Mutating an antibody Fv against a helicase associated domain

The target is a helicase associated domain-containing protein from Streptomyces.

Target sequence, whose residues carry no prefix: MFLRTRVLLPDSEIWLTGYNTLRTWVREHGHARVPSDTTVKSGDDDGTYGLGAWVSEQRRAFKAGTLKAWRVDLLNEVGMVWSVTRGSGGT

Starting Fv, with heavy (H:) and light (L:) chains each numbered sequentially: VH: QVQLQQPGAELVKPGASVKLSCKASGYTFTGYEMNWVKQRPGQGLEWIGNILPKTGFANYNEKFKRKATLTVDTSSSTAYMQLSSLTSDDSAVYYCVREGIVEPEDNYWGQGTLVTVSA VL: DIVMTQAAPSVSVTPGESVSISCRSSKSLVGSGGISLLYWFLQRPGQSPQLLIYRVSSRASGVPDRFSGSGSGTAFTLRISRVEAEDVGVYYCLQDQNNTGTFGAGTKLELK

In silico complex, binder last:
């Protein structure tokens, strides 16, 4: 059924969009200290992805102990910084 | 010193599968990602995908999702790529490429395996 | 997919002179902070490709300063000054801005 192939994105596919966006950001900047308000261009020319918010969600889940182990491993491989609060504060 | 050992050649029949190996030495295998790149004569280079050896997580170019399967064996420091349902379009040199996860400039290529698909 | 175009399939240069190789992308490669993930590789005859330039203009370790990269947006250039015999080979650009790396078709450098 054609509609069945478009019904749902698995949770891992949604998560991997954020992960791959972070990987690109790390390759651009050389670190994973992403400010919380960071947005980046998405696959659409005009679309954006809320990378800062996504990274903050991963930090929050990690602190709470609810982030899946395979996700922690992937984030560690790209140099994830788990304790970051100062990069966005700037006044 | 970094080495990526690949077999020089593989001769295979149409419709079959082949599993290409890339044995790494001289560095911490799980500290770098492993990429695979295809080169057809006269057609340049195509990125196939990468694999993160610590987790075994692989990312694929959409063009190759149904063709290639990337795996690793960390106990032998070996990365593998299986190519399925081979056709003449799969005849090419295949490189494994070690790349720094944070520092992409930390980049090393194997010598490549020539795959020839022939009846 | 982002298509990378190297319009010249080959260039010929007299040893000691300079040459430029162009690469264009079908979409802007402006990432966060204005940084573009654009790379240049050299494949010498009978050898594997070798990284020359990363992030448009940064030279990889061991690459002589006669190799320089420039450009932004959709247009990028590799310049080779004082060309030597060891520079002969095929030059490829690569972009990795969208997590699907794509190469240009290559530009062969030949000596006159």
């Amino acid at each position: 059924m054609f509609l069945r192939t478009r019904v749902l994105l698995p949770d891992s596919e949604i998560w991997l969009t954020g992960y791959n966006t972070l990987r690109t950001w790390v390759r651009e900047h050389g670190h994973a200290r992403v400010p919380s308000d960071t947005t980046v261009k998405s696959g659409d020319d005009d679309g954006t992805y809320g990378l800062g918010a996504w990274v903050s969600e991963q930090r929050r889940a990690f602190k709470a102990g609810t982030l899946k182990a395979w996700r922690v491993d992937l984030l560690n491989e790209v140099g994830m910084v788990w304790s970051v609060t100062r990069g966005s504060g700037g006044t | 010193q970094v080495q990526l050992q690949q077999p020089g050649a593989e001769l295979v029949k149409p419709g079959a599968s082949v599993k290409l190996s890339c044995k790494a030495s001289g560095y911490t295998f799980t500290g770098y990602e492993m990429n695979w790149v295809k080169q057809r004569p006269g057609q340049g280079l195509e990125w196939i995908g990468n694999i993160l050896p610590k987790t075994g997580f692989a990312n694929y170019n959409e063009k190759f999702k149904r063709k290639a399967t990337l795996t690793v064996d960390t106990s032998s420091s070996t990365a593998y790529m299986q190519l399925s349902s081979l056709t003449s379009d799969d005849s090419a040199v295949y490189y494994c490429v070690r790349e720094g996860i944070v520092e992409p400039e930390d980049n090393y290529w194997g010598q490549g395996t020539l795959v020839t698909v022939s009846a | 997919d982002i298509v990378m175009t190297q319009a010249a399939p080959s260039v010929s240069v007299t040893p000691g002179e300079s040459v430029s190789i162009s690469c264009r992308s079908s979409k802007s490669l402006v990432g966060s902070g204005g940084i573009s993930l654009l790379y240049w590789f050299l494949q010498r005859p009978g050898q594997s490709p070798q990284l020359l330039i990363y992030r448009v203009s940064s030279r990889a370790s061991g690459v002589p300063d006669r190799f320089s990269g420039s450009g932004s947006g959709t247009a990028f250039t590799l310049r080779i000054s004082r060309v030597e015999a060891e520079d002969v080979g095929v030059y490829y650009c690569l972009q990795d801005q969208n997590n699907t790396g794509t190469f240009g078709a290559g530009t062969k450098l030949e000596l006159k």

All structures and binding outcomes here are computed predictions, not measurements.

Problem: What do H:T55R, H:F57W and L:N99L do to the starting design?

Solution: Predicted affinity decreases sharply. Originally, H:Thr55 and H:Phe57 rest against target Leu74 and Leu16, and L:Asn99 hydrogen-bonds to Thr24. The larger side chains may crowd these sites, but the variant cannot be placed reliably enough to tell. The starting design remains the parent sequence, the best so far and the basis of the next step.

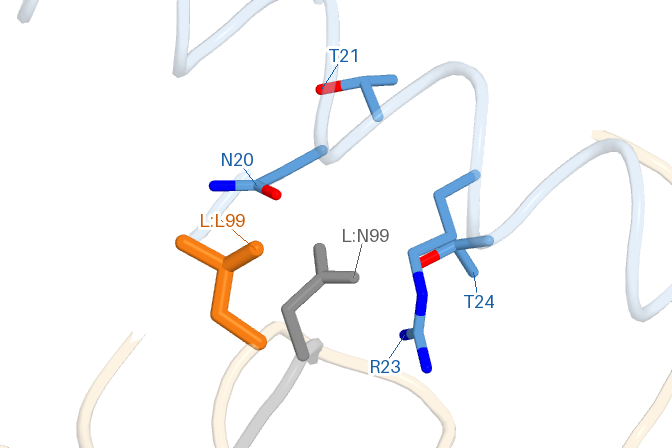
L:N99L overlaid on the parent pose near Asn20, Arg23 and Thr24, with the old side chain gray, the new one orange and target residues blue. Only one of the repeated predictions is pictured each time, with dashes for its possible hydrogen bonds; the text counts only contacts that most of the models share.

Problem: How does the parent sequence respond to H:E33I, H:G100D and L:S32E?

Solution: It is predicted to bind far more weakly, so all three are dropped. No dependable complex emerges. Isoleucine cannot keep the salt bridges from H:Glu33 to target Arg23 and Arg27, and L:Glu32 would bring a negative charge near Glu28. Either could contribute, as could replacing H:Gly100 beside Arg27.

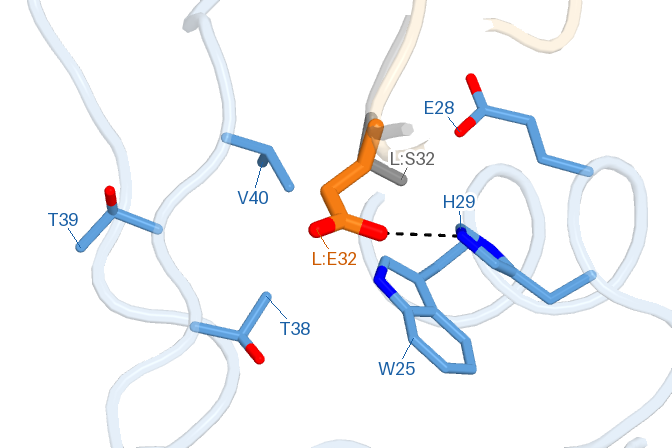
L:S32E with target Trp25, Glu28, His29 and Val40.

Problem: What follows from H:E99G, H:G100V and L:G31S?

Solution: Predicted affinity falls steeply, and the parent sequence stays. H:Glu99 in CDR-H3 loses the side chain that pairs with target Arg27, while branched valine may restrict the loop at H:Gly100. L:Gly31 only grazes Glu28 in the parent. With the variant's position uncertain, the cause remains open.

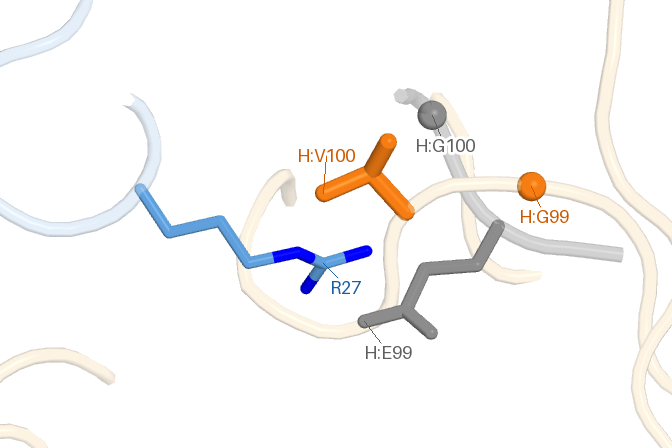
H:G100V and H:E99G overlaid on the parent pose beside target Arg27.

Problem: What is the effect of H:K54R, H:F57R and L:V30T?

Solution: This variant is expected to bind much more weakly and is discarded. The parent has H:Lys54 against target Glu77 and H:Phe57 against Leu16, with L:Val30 making no lasting contact. A charged arginine plausibly suits Leu16 less than an aromatic ring does, though there is no trustworthy structure to confirm it.

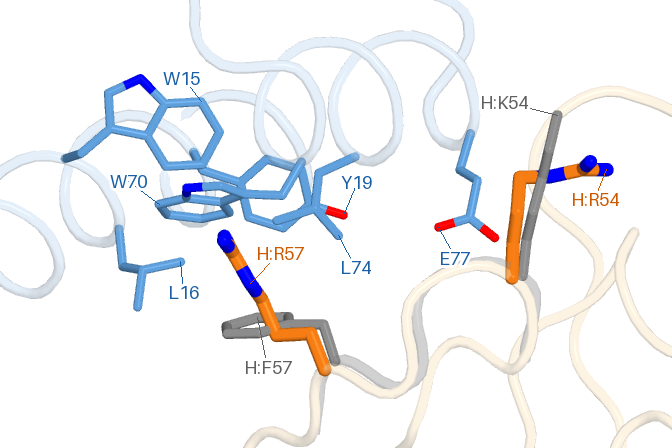
H:F57R and H:K54R overlaid on the parent pose near target Leu16, Tyr19, Leu74 and Glu77.

Problem: What happens with H:P53R, H:T55Y, H:V102K and L:Q97H?

Solution: Predicted affinity increases, and this becomes the parent sequence. H:Arg53 forms a salt bridge with target Glu77, where proline had no stable contact. H:Tyr55 trades threonine's contact with Leu74 for packing on Trp70 and Asp73, plus a hydrogen bond to Asp73. H:Lys102 keeps valine's contacts with Val26 and Val78, while L:His97 gives up glutamine's hydrogen bond to Glu28. The better match between CDR-H2 and this acidic, partly aromatic helix probably outweighs that loss.

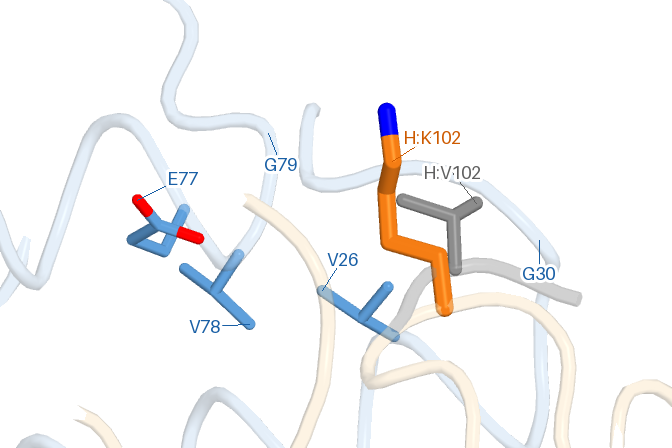
H:V102K with target Val26, Gly30, Glu77 and Val78.

Problem: How does the design fare with H:T30S, H:L52P, L:H97F and L:N98S?

Solution: It is predicted to bind more weakly, so the parent sequence is kept. H:Ser30 has less contact with target Glu77 than threonine does, and H:Pro52 retains Leu74 but loses leucine's packing on Tyr19. L:Phe97 merely brushes Arg27. A new backbone hydrogen bond from L:Ser98 to Arg23 apparently cannot compensate, especially as H:Gly100 loses its own to Arg27.

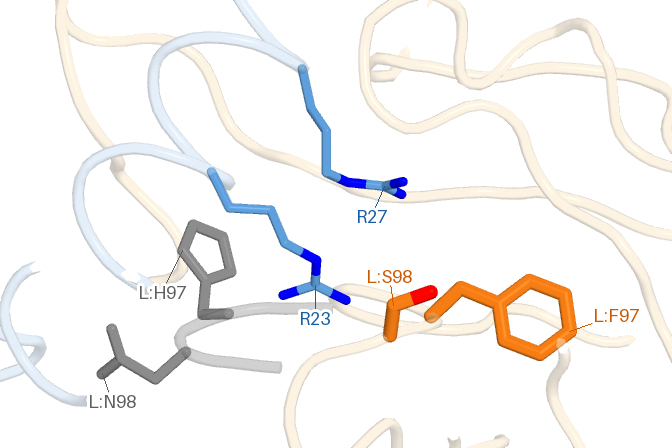
L:N98S and L:H97F near target Arg23 and Arg27, with the parent overlaid on the new pose.

Problem: What comes of L:G33S and L:Y39W in CDR-L1?

Solution: Predicted affinity decreases, and neither mutation is retained. L:Ser33 gains a hydrogen bond to target His29, and L:Trp39, like tyrosine, hardly reaches Arg27. However, H:Gly100 and H:Ile101 both lose backbone hydrogen bonds to Arg27. The light-chain changes may be disturbing how CDR-H3 holds that arginine.

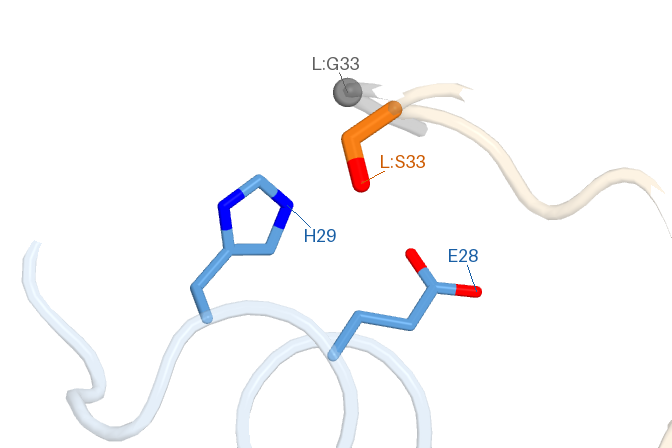
L:G33S beside target Glu28 and His29.

Problem: Where do H:L52Y, H:R53Q, H:G100S and L:L37R lead?

Solution: The variant is predicted to bind much more weakly and is set aside. Its placement is unresolved, so only the parent offers clues. Neutral glutamine cannot preserve the H:Arg53 salt bridge to target Glu77, and L:Arg37 would put a positive charge where leucine lies against Arg27. The contacts of H:Leu52 with Tyr19 and H:Gly100 with Arg27 are also at risk.

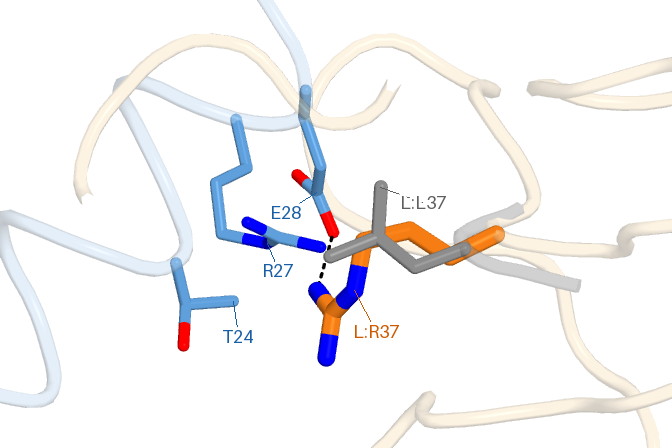
L:L37R with target Thr24, Arg27 and Glu28.

Problem: What results from L:S32V and L:D96E?

Solution: The Fv is predicted to bind more tightly, and both mutations carry forward. L:Val32 gives up serine's side-chain hydrogen bond to target Glu28, keeps the backbone one, and nestles against Thr24, Trp25 and Val40. A small nonpolar group seems to suit this patch. The longer L:Glu96 preserves the salt bridges to Arg23 and Arg27 and adds packing on Arg27. The pose also shifts, so the benefit may not be purely local.

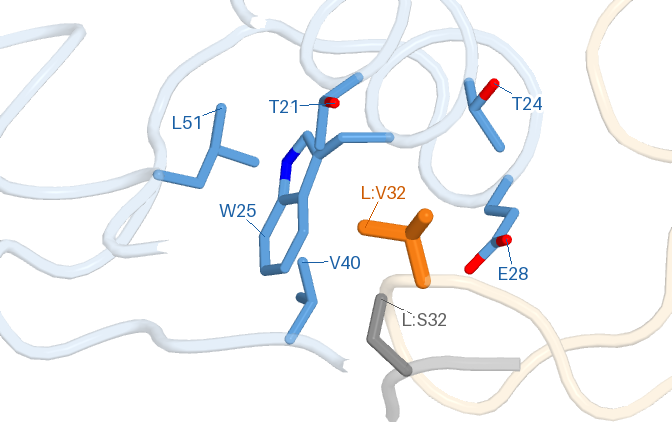
L:S32V near target Thr24, Trp25, Glu28 and Val40, with the parent overlaid on the new pose.

Problem: How do H:F57Y, H:E99W and H:P104V affect the design?

Solution: Predicted affinity increases, giving a new parent sequence. Where phenylalanine lies against target Trp70 and Leu74, H:Tyr57 packs on Leu16 and Tyr19 and hydrogen-bonds to Asn20, a bond its new hydroxyl makes possible. H:Val104 presses on Arg27, which proline only skims. H:Trp99 gives up glutamate's salt bridge to Arg27, so that bridge is dispensable in this combination.

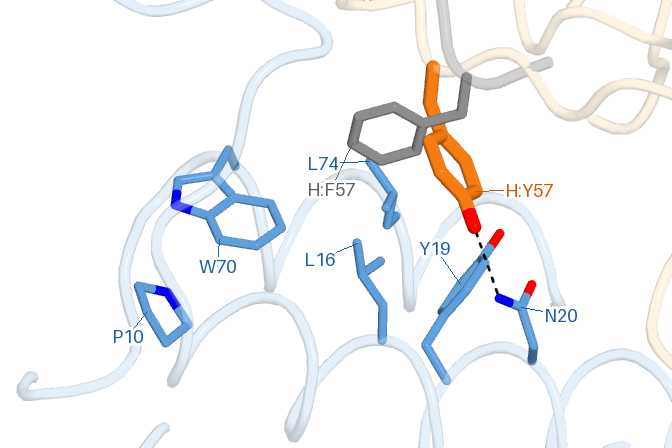
H:F57Y among target Leu16, Tyr19, Asn20, Trp70 and Leu74.

Problem: What do H:G100Q and L:Y39R bring?

Solution: They bring a large decrease in predicted affinity and are dropped. Neither new residue holds a contact with the target, and the backbone hydrogen bonds from heavy-chain positions 100 and 101 to Arg27 vanish. Every replacement of H:Gly100 so far accompanies a steep predicted loss, suggesting that the loop needs glycine's small size or flexibility, although none is tested alone.

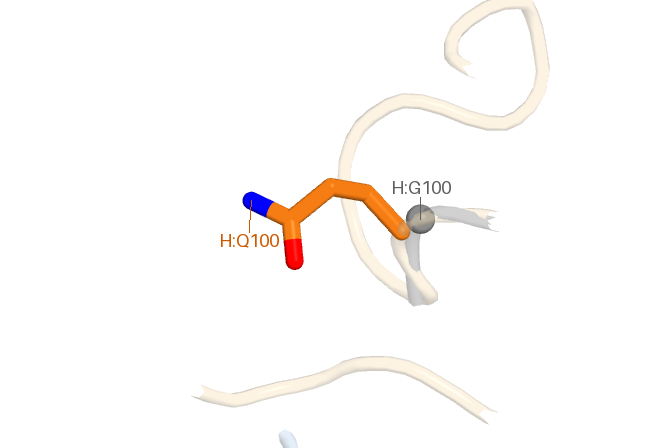
H:G100Q, with no target residue close enough to draw.

Problem: What is the outcome of H:Y57F, H:K102V, L:G33S and L:N99I?

Solution: Predicted affinity decreases, leaving the parent sequence in place. H:Phe57 lacks the hydrogen bond to target Asn20, and H:Val102 touches Val78 instead of Gly30. L:Ile99 replaces asparagine's hydrogen bonds to Asn20 and Arg23 with packing, while L:Ser33 adds side-chain bonds to Glu28 and His29. The result fits a preference for H:Tyr57 without isolating it.

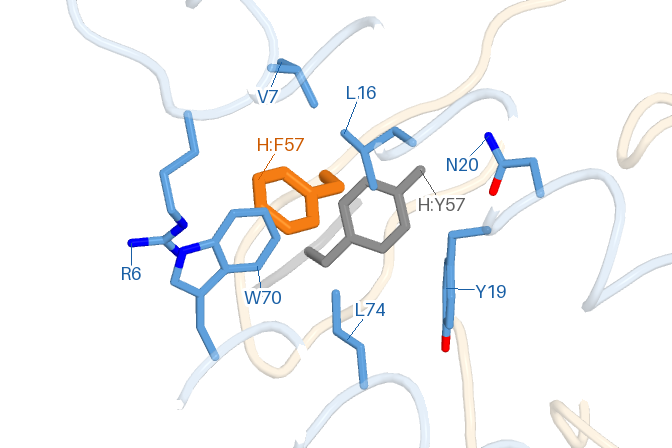
H:Y57F with target Leu16, Tyr19, Asn20, Trp70 and Leu74.

Problem: What happens on introducing H:G31M, H:V104L and L:I35S?

Solution: The design is expected to bind more weakly, and the mutations are not kept. H:Met31 loses glycine's backbone hydrogen bond to target Glu77. The smaller L:Ser35 still touches Glu28 but loses isoleucine's backbone bond to it and the packing on His29. H:Leu104 meets Arg27 as valine does, making the other two mutations likelier causes.

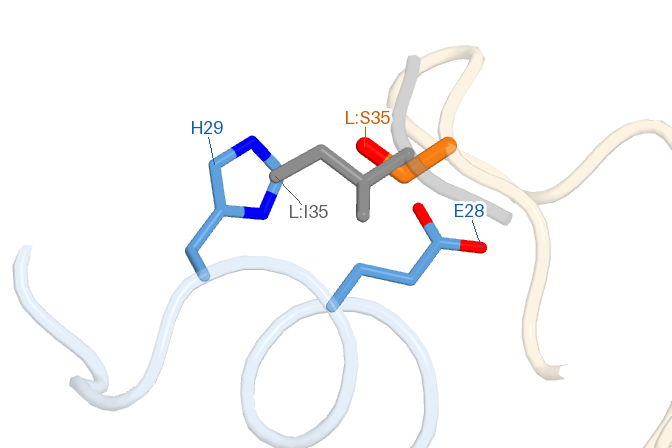
L:I35S beside target Glu28 and His29.

Problem: How does the Fv respond to H:T30S, H:Y55P, H:V104P and L:N99G?

Solution: Predicted affinity drops sharply, so the parent sequence stands. H:Pro55 loses all of tyrosine's contacts with target Trp70, Asp73 and Leu74, and L:Gly99 has no side chain to engage Asn20 and Arg23. H:Pro104 still meets Arg27, and H:Ser30 gains a hydrogen bond to Glu77, but stripping contacts from both helices probably costs far more.

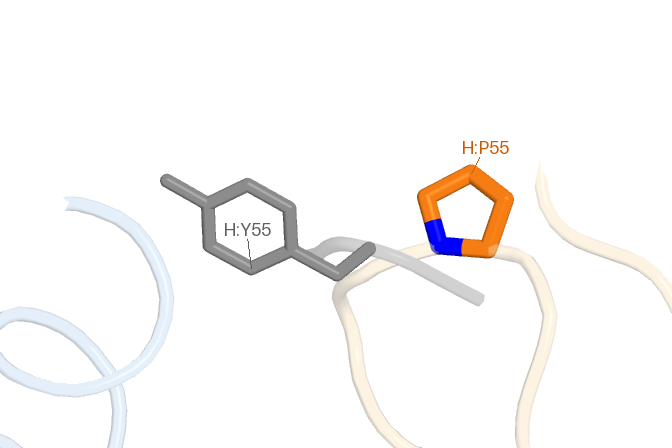
H:Y55P, with the parent overlaid on the new pose and no target residue near enough to show.

Problem: What follows from H:K54I, L:V56A, L:S58N and L:N99V?

Solution: This variant is predicted to bind more tightly and becomes the parent sequence. H:Ile54 extends lysine's packing on target Asp73 to Leu74 and Glu77, plausibly covering the helix's nonpolar surface better. L:Val99 exchanges hydrogen bonds for packing on Asn20 and Arg23. Isoleucine does much the same in a variant with lower predicted affinity, so that exchange cannot explain the gain by itself. Light-chain positions 56 and 58 make no sustained target contact before or after.

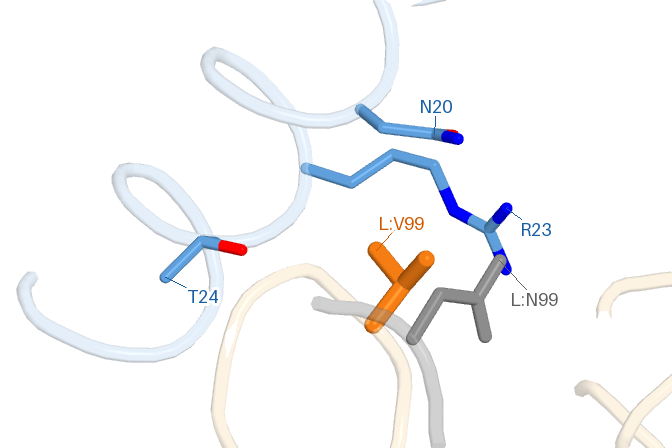
L:N99V with target Asn20, Arg23 and Thr24.

Problem: What do H:G56Y and H:N59Y do in CDR-H2?

Solution: Predicted affinity decreases, and both are left out. H:Tyr56, like glycine, stays clear of the target. H:Tyr59 keeps asparagine's hydrogen bond to Asn20 and adds packing on Asn20 and Arg23. Meanwhile H:Leu52 loses Tyr19 and Arg23, and H:Arg53 no longer packs on Glu77, so the added bulk may unsettle the loop.

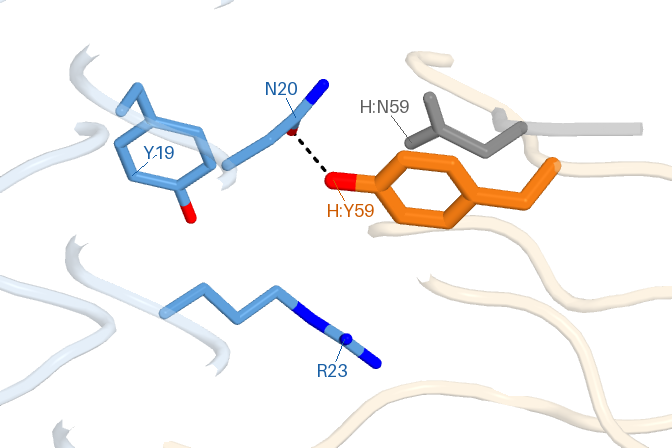
H:N59Y with target Tyr19, Asn20 and Arg23.

The best design overall is the one produced by the step containing H:K54I. It has a confidently modelled interface and is predicted to bind far more tightly than the start.

Its sequence: VH: QVQLQQPGAELVKPGASVKLSCKASGYTFTGYEMNWVKQRPGQGLEWIGNILRIYGYANYNEKFKRKATLTVDTSSSTAYMQLSSLTSDDSAVYYCVRWGIKEVEDNYWGQGTLVTVSA VL: DIVMTQAAPSVSVTPGESVSISCRSSKSLVGVGGISLLYWFLQRPGQSPQLLIYRASNRASGVPDRFSGSGSGTAFTLRISRVEAEDVGVYYCLQEHNVTGTFGAGTKLELK

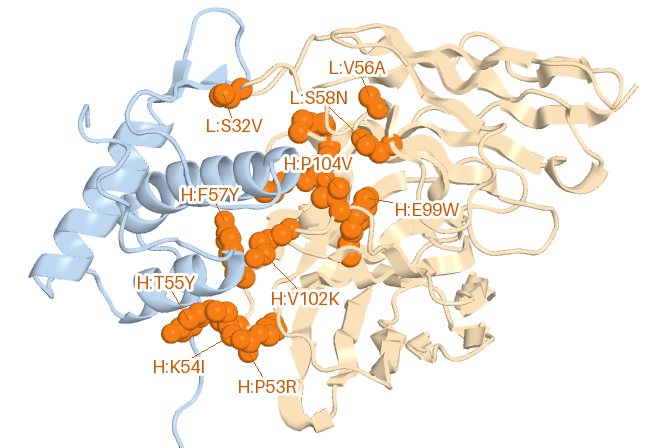
The final complex, with the target pale blue, the binder pale orange and side chains that differ from the start as orange spheres.

The predictions favor a binder that surrounds target Arg27 with acidic side chains at H:Glu33 and L:Glu96, backbone hydrogen bonds from H:Gly100 and H:Ile101, and nonpolar packing from H:Val104 and L:Leu37. Along the helix from Trp70 to Glu77, they favor a positive charge at H:Arg53, an aliphatic group at H:Ile54 and a hydrogen-bonding ring at H:Tyr55. H:Tyr57 and H:Leu52 cover the area around Tyr19, while L:Val32 and L:Ile35 supply nonpolar contacts from Trp25 to His29.

The changes to avoid, on these predictions, are replacing H:Gly100, removing the rings at H:Tyr55 or H:Tyr57, putting a charge at L:Val32 or L:Leu37, and substituting L:Tyr39. Extra contacts appear to be a poor trade when they cost existing ones at Arg27 or along CDR-H2. Because every step combines mutations, each single-position preference remains an inference.